Target, hydroxyisourate hydrolase from Metabacillus (possibly one domain of it): MTITLSIHVLDLNSGVPAEGVKIEFWKIDETNMYLVTKFITNQDGRITPQLIEQAGEYQLLFYIGDYFKSKTIHLSKPMFLNKVPIQFGIEISNRNYHIPLLISPWGYQTYRGS

Starting antibody Fv, numbered sequentially along each chain: VH: QVQLQQSGSEMARPGASVKLPCKASGDNFSFNNIHWVKQRHGHGPEWIGNIYVLSEYINYAEKFKNKVTLTVDRSSRTVYMHLSRLTSEDSAVYYCTRLHYKTQRYYWGQGTSLTVSS VL: DILMTQTPLSLPVSLGDQASISCRSSQNVLERNGNYLFEWYLQRPGQSPKLLIYKASNRASGVPDRFSGSGSGTDFTLKISRVEAEDLGIYYCFQEDDDPLTFGGGTKLEIK

Here is the predicted structure of the unmutated complex.
Amino acid sequence: MTITLSIHVLDLNSGVPAEGVKIEFWKIDETNMYLVTKFITNQDGRITPQLIEQAGEYQLLFYIGDYFKSKTIHLSKPMFLNKVPIQFGIEISNRNYHIPLLISPWGYQTYRGS
Amino acid sequence: QVQLQQSGSEMARPGASVKLPCKASGDNFSFNNIHWVKQRHGHGPEWIGNIYVLSEYINYAEKFKNKVTLTVDRSSRTVYMHLSRLTSEDSAVYYCTRLHYKTQRYYWGQGTSLTVSS
Amino acid sequence: DILMTQTPLSLPVSLGDQASISCRSSQNVLERNGNYLFEWYLQRPGQSPKLLIYKASNRASGVPDRFSGSGSGTDFTLKISRVEAEDLGIYYCFQEDDDPLTFGGGTKLEIK
């Protein structure tokens, strides 16, 4: 049984896909979290779609602070947003999950895309 | 129970390439984090690198990044280590070891003995 | 890189002796999730490394209680209370706190 996970990060501060965003993917079992893998977004702000074999609870952790530090923009100190966690559930009955993330130094938005 | 199967021995000539398999059994193959270790006779072990099977995200030790390539064949549940431009310095035992995401323990293969000679 | 320095490099013993092996890291081996990412292995001739101690002080399954691990930060010790013939071989410390993962240079436990 295979579930497709895809991710797309858009830099709303500059209006382009966010290339080079480091991401950690964690599995959540009750109160424990286990690092499963890492990603880095490509030039389109995306990762290669992932084939996940297990339903359940997960977290993506996006290192957007490191991303914005690499840009020529004004950033507060300390940064208002540094690492953005998104916890979400994957059901056994659903085959596709798309997670768009819209980022700026001052805010972010996610939702279940299509 | 997860087991790692490696080939027992491999022979190669200088200048050639070799591809060493590490086949994983058990559940949840995609959540494997597979590490590789080199040990020359009479020397201590050296960490080569690791691959996260799900994303194929790879870390290489600097010493090995121009010598080694790690790949995954999901259909055979096998991670491969490709060694290029072989020399006698590459003669060693190569271990793969799995860091299980849940138990956080390393489970070792039996090792592959690579001999590079003319 | 975290350099792991083991002492002694060679430890000749008589069967029944107590043995003590030290491993010093070049920087703190930090605790993650409440656990040190530090291990001890025994490698007998012709065999793969066998895990003895994980998380600095926990014995792996099937490891006799004559083996004990201790230490924190930069200084770690493996003790064998009564050496038996099956304990002979080379002992390695191993840190997994930071990349690249590194082993100590080894301590050969051998008969006098």

The site is largely β-strand, centred on target residues Y34 to I40. The binder starts out meeting it with heavy F31 in CDR-H1, heavy Y52, L54, S55 and Y57 in CDR-H2, and heavy Y101 and K102 in CDR-H3. Every structure and binding effect here is computed, not measured. Each step is compared with the parent, the best design up to that point.

## Step 1: heavy 52 and 57

Q: Assume heavy Y52F+Y57L is introduced. Is binding predicted to drop?

A: Yes, it is predicted to drop, so the parent stays. Position 52 trades target V36 for L35 and K38 while keeping T37. Leucine at 57 still meets target K38 but misses I40. Its shorter reach may be the cost, though the replacements are not separated.

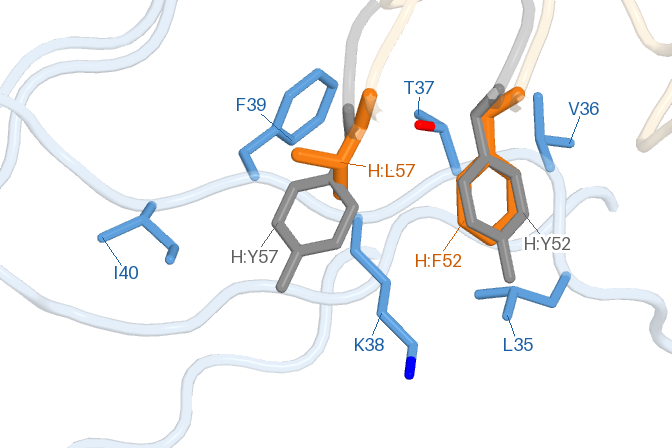
Heavy Y52F+Y57L beside target L35 to I40, with old side chains gray, new ones orange and target residues blue. These views use one predicted model apiece and draw its polar contacts as dashes; only those that persist from model to model count as bonds in the text.

## Step 2: light 96

Q: If we make light E96G, do we lose predicted affinity?

A: No, we gain it, and this becomes the parent. Neither residue at this CDR-L3 position steadily touches the target. Elsewhere, light N33 gains contact with target N32 and a hydrogen bond to the M33 backbone, while heavy K102 loses target Y34 and its salt bridge to D29. Removing the charged side chain may let nearby loops settle differently.

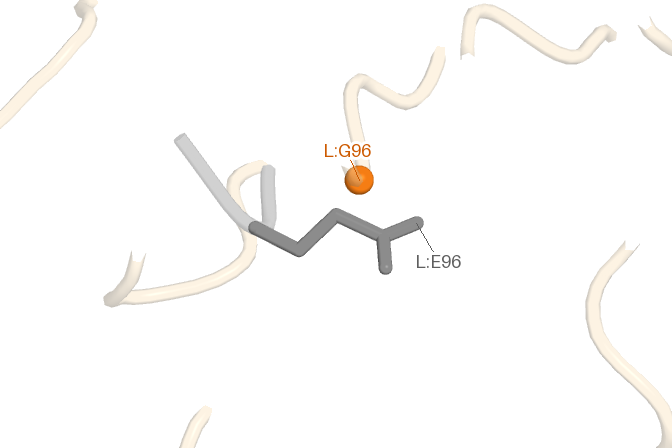
Light E96G, with no target residue near enough to draw.

## Step 3: heavy 57 and 101

Q: With heavy Y57W+Y101H, does the modelled binder become less sticky?

A: No, it is predicted to be stickier, and both replacements carry forward. Tryptophan keeps target K38 and I40 and adds F39, while histidine keeps target Y34. The broader indole plausibly covers more of this strand, but neither replacement is tested alone.

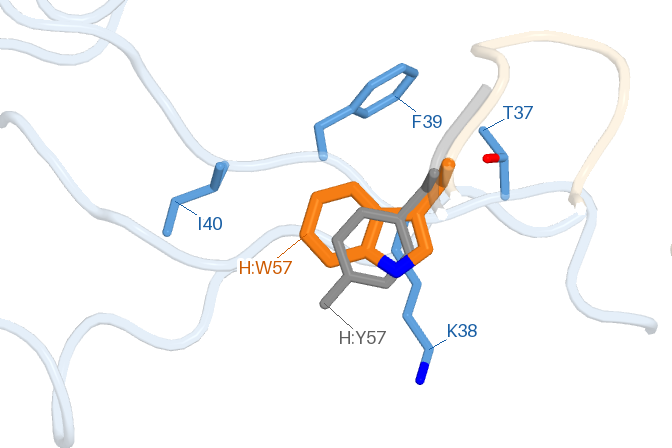
Heavy Y57W beside target T37, K38, F39 and I40.

## Step 4: heavy 52, 54 and 55

Q: Should heavy Y52N+L54F+S55R be considered a gain-of-binding variant?

A: No, predicted binding falls sharply, and the parent stays. In the parent, heavy Y52 lies against target L35 to T37, and heavy L54 against F25, V36, T37 and I52. Heavy S55 hydrogen-bonds to target T37 and the K38 backbone. The variant cannot be placed reliably, so its contacts are unknown.

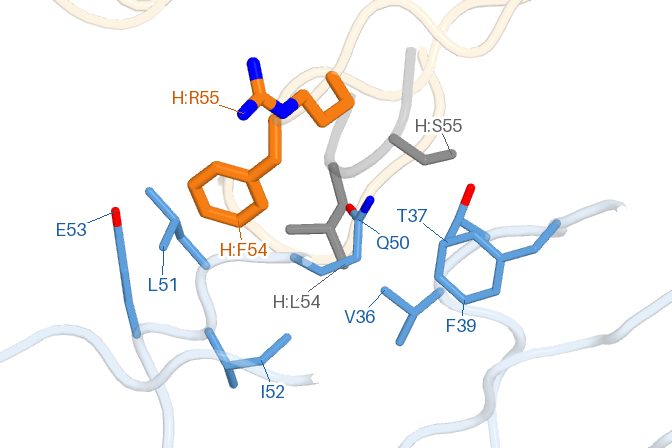
Heavy L54F+S55R laid onto the parent's pose, near target V36, T37, F39 and Q50 to E53.

## Step 5: light 33

Q: Is it correct to say that light N33F outperforms the parent?

A: No, predicted binding is on par, and the parent stays. This CDR-L1 asparagine touches target N32 and hydrogen-bonds to the M33 backbone. Phenylalanine cannot make that bond but rests against target T31, N32 and M33, perhaps an even exchange.

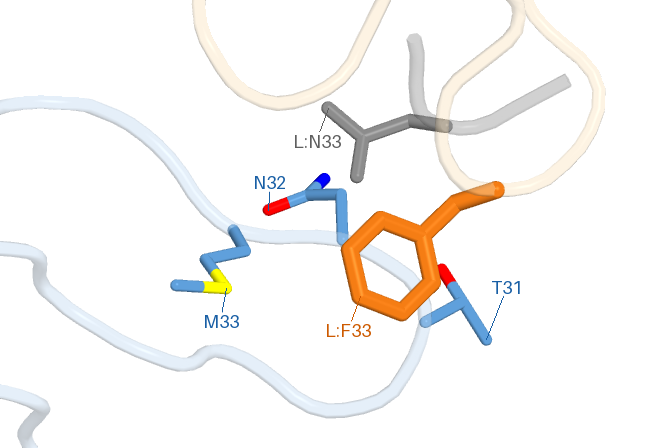
Light N33F beside target T31, N32 and M33.

## Step 6: heavy 52, 54 and 101

Q: Assume heavy Y52I+L54F+H101G is introduced. Is binding predicted to drop?

A: Yes, steeply, so the parent stays. Isoleucine trades target V36 for K38, and phenylalanine retains only V36. Glycine gives up target Y34 for a backbone hydrogen bond with M33. The binder shifts, and heavy N28 and F31 lose target Q54. New contacts, including a salt bridge from light R32 to target E24, apparently cannot compensate.

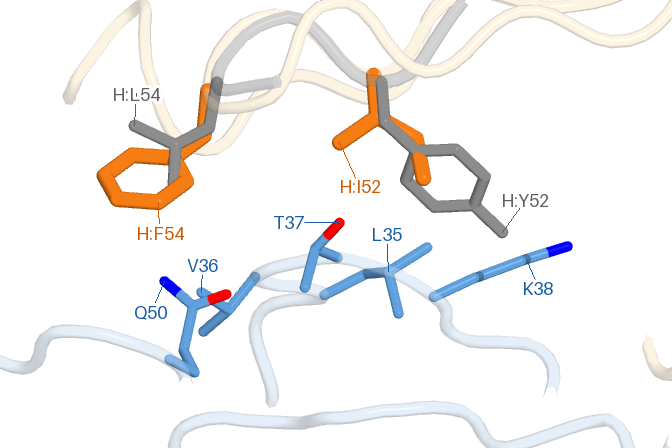
Heavy L54F+Y52I near target L35 to K38 and Q50, with the old binder laid onto the new pose.

## Step 7: light 30

Q: If we make light L30Y, do we lose predicted affinity?

A: No, it is about the same, and the parent stays. Neither side chain at this CDR-L1 position makes lasting target contact, which probably explains the indifference.

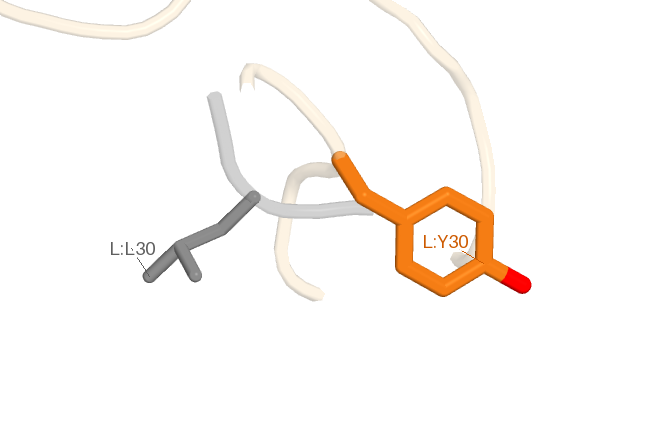
Light L30Y, with no target residue near enough to draw.

## Step 8: light 33

Q: With light N33Y, does the modelled binder become less sticky?

A: No, it is predicted to be about equally sticky, and the parent stays. Tyrosine meets target W26 and M33, giving up N32 and the backbone hydrogen bond. Light D99 gains a salt bridge to target K38, while heavy L54 loses T37 and heavy S55 loses its bond to the K38 backbone. These changes may cancel.

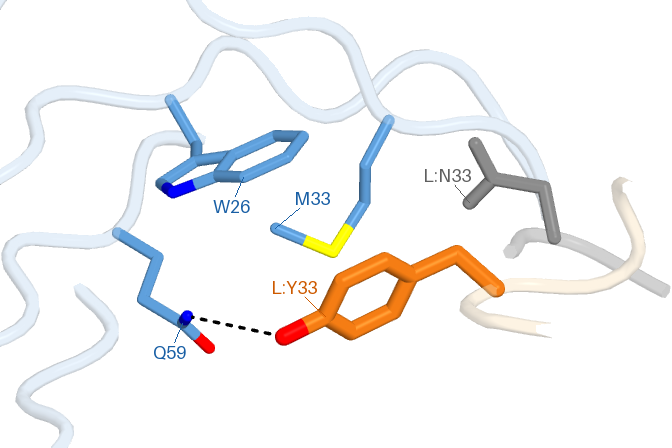
Light N33Y near target W26, M33 and Q59, with the old binder laid onto the new pose.

## Step 9: heavy 52

Q: Should heavy Y52N be considered a gain-of-binding variant?

A: No, the predicted loss is large, and the parent stays. With this replacement alone, no dependable binding arrangement emerges. A small polar amide probably cannot replace the ring covering target L35, V36 and T37. This could be enough to explain step 4.

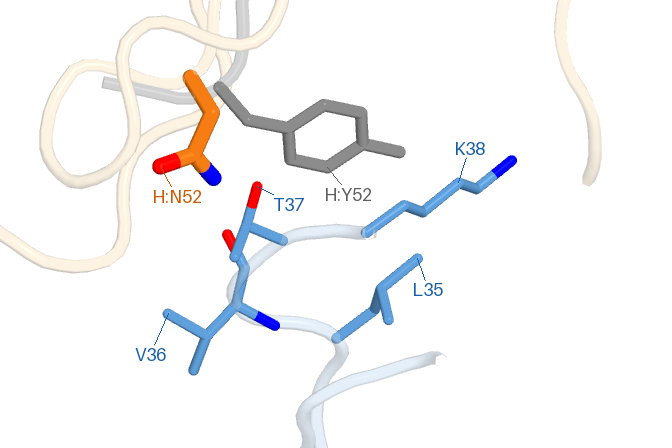
Heavy Y52N laid onto the parent's pose, beside target L35 to K38.

## Step 10: heavy 30, 31 and 52

Q: Is it correct to say that heavy S30V+F31P+Y52E outperforms the parent?

A: No, it is predicted to bind far worse, and the parent stays. Heavy S30 only grazes target E53, but heavy F31 spans K27, Y34, V36, Q54 and Y58. The variant's placement is uncertain. Removing the rings at 31 and 52 and putting charge near target L35 and V36 are plausible causes.

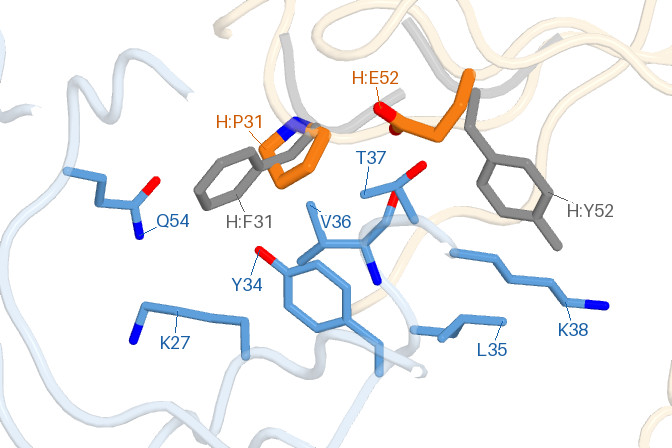
Heavy F31P+Y52E laid onto the parent's pose, near target K27, Y34 to K38 and Q54.

## Step 11: heavy 54

Q: Assume heavy L54S is introduced. Is binding predicted to drop?

A: Yes, greatly, so the parent stays. Leucine fills a mostly nonpolar patch of target F25, V36, T37 and I52. With serine, the binder sits differently, and position 54 meets target F39 and makes a backbone hydrogen bond with T48. Leucine therefore seems to anchor the pose.

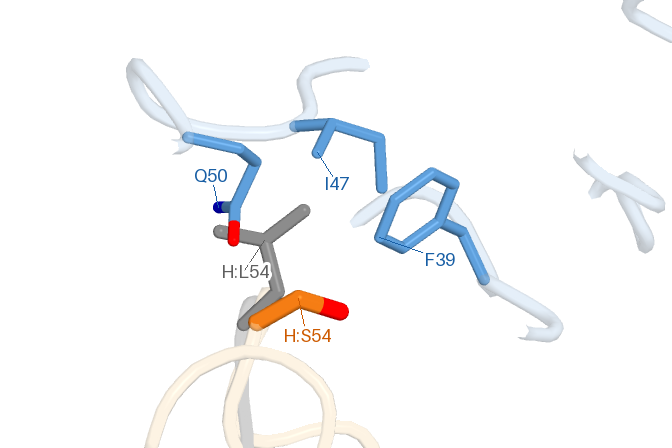
Heavy L54S near target F39, I47 and Q50, with the old binder laid onto the new pose.

## Step 12: heavy 100 and 105, light 100

Q: If we make heavy H100N + heavy R105M + light P100R, do we lose predicted affinity?

A: No, we gain it, and all three carry forward. None of these CDR3 positions steadily touches the target, before or after. However, light D98 now meets target L35 and light D99 forms a salt bridge with K38, while heavy F31 loses K27 and Q54. The benefit looks indirect and cannot be assigned to one replacement.

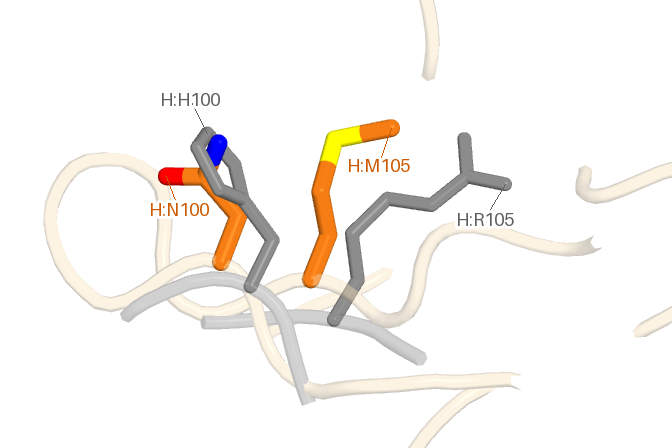
Heavy H100N+R105M, with no target residue near enough to draw.

## Step 13: heavy 28 and light 35

Q: With heavy N28T + light N35Y, does the modelled binder become less sticky?

A: No, predicted binding stays about level, and so the parent remains. Threonine preserves the hydrogen bond to target Q54 and leans against E53. Light 35 has no stable target contact either way. Heavy F31 regains target K27 and Q54 without evident benefit.

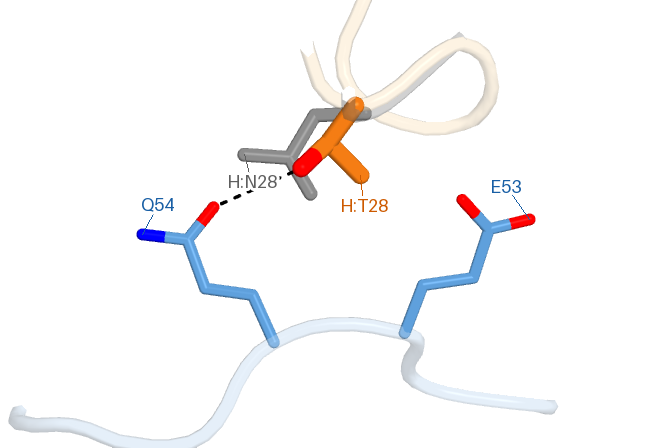
Heavy N28T beside target E53 and Q54.

## Step 14: heavy 31 and 52

Q: Should heavy F31H+Y52F be considered a gain-of-binding variant?

A: No, it is predicted to be roughly neutral, and the parent stays. Histidine keeps target Y34, V36 and Y58, trades I52 for K27 and Q54, and hydrogen-bonds to Y34. Phenylalanine retains target L35 to T37, suggesting that the ring at 52 matters more than the hydroxyl.

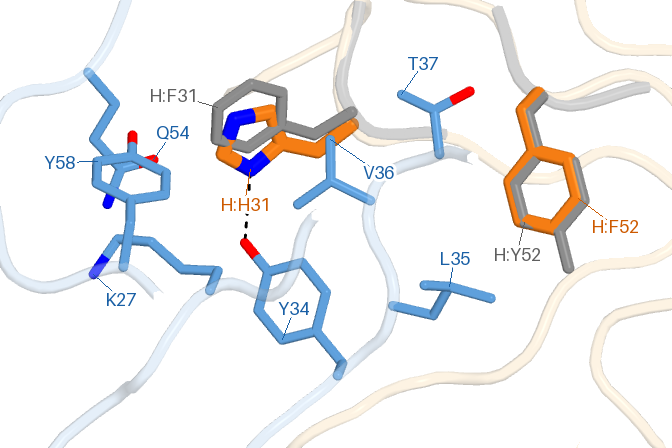
Heavy F31H+Y52F beside target K27, Y34 to T37, Q54 and Y58.

## The resulting design

The best design comes from step 12 and carries heavy Y57W+H100N+Y101H+R105M and light E96G+P100R. It is predicted to bind far better than the start, with a confidently modelled interface.

Final sequence: VH: QVQLQQSGSEMARPGASVKLPCKASGDNFSFNNIHWVKQRHGHGPEWIGNIYVLSEWINYAEKFKNKVTLTVDRSSRTVYMHLSRLTSEDSAVYYCTRLNHKTQMYYWGQGTSLTVSS VL: DILMTQTPLSLPVSLGDQASISCRSSQNVLERNGNYLFEWYLQRPGQSPKLLIYKASNRASGVPDRFSGSGSGTDFTLKISRVEAEDLGIYYCFQGDDDRLTFGGGTKLEIK

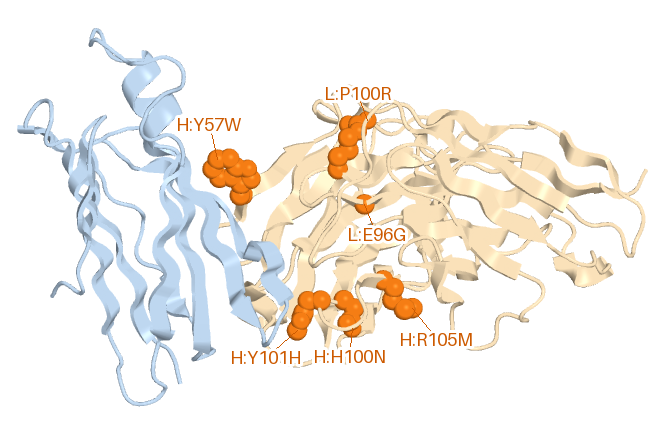
The final complex, with the target pale blue, the binder pale orange and side chains that differ from the start as orange spheres.

## What this target wants

The predictions favor a CDR-H2 that covers the target's L35 to I40 stretch. That means an aromatic ring at heavy 52, leucine at heavy 54 against target F25 and V36, and a large aromatic at heavy 57 reaching I40. Heavy S55 supplies hydrogen bonds to target T37 and the K38 backbone, though it is never varied alone.

Rings at heavy 31 and 101 meet target Y34, and a polar side chain at heavy 28 bonds to Q54. Light 33 accepts asparagine or an aromatic, and light D99 pairs with target K38. CDR3 positions without direct contact can also improve predicted binding.

The predictions argue against small polar residues at heavy 52 or 54. Isoleucine or glutamate at heavy 52 and phenylalanine at heavy 54 are also suspect, although they appear only in combinations.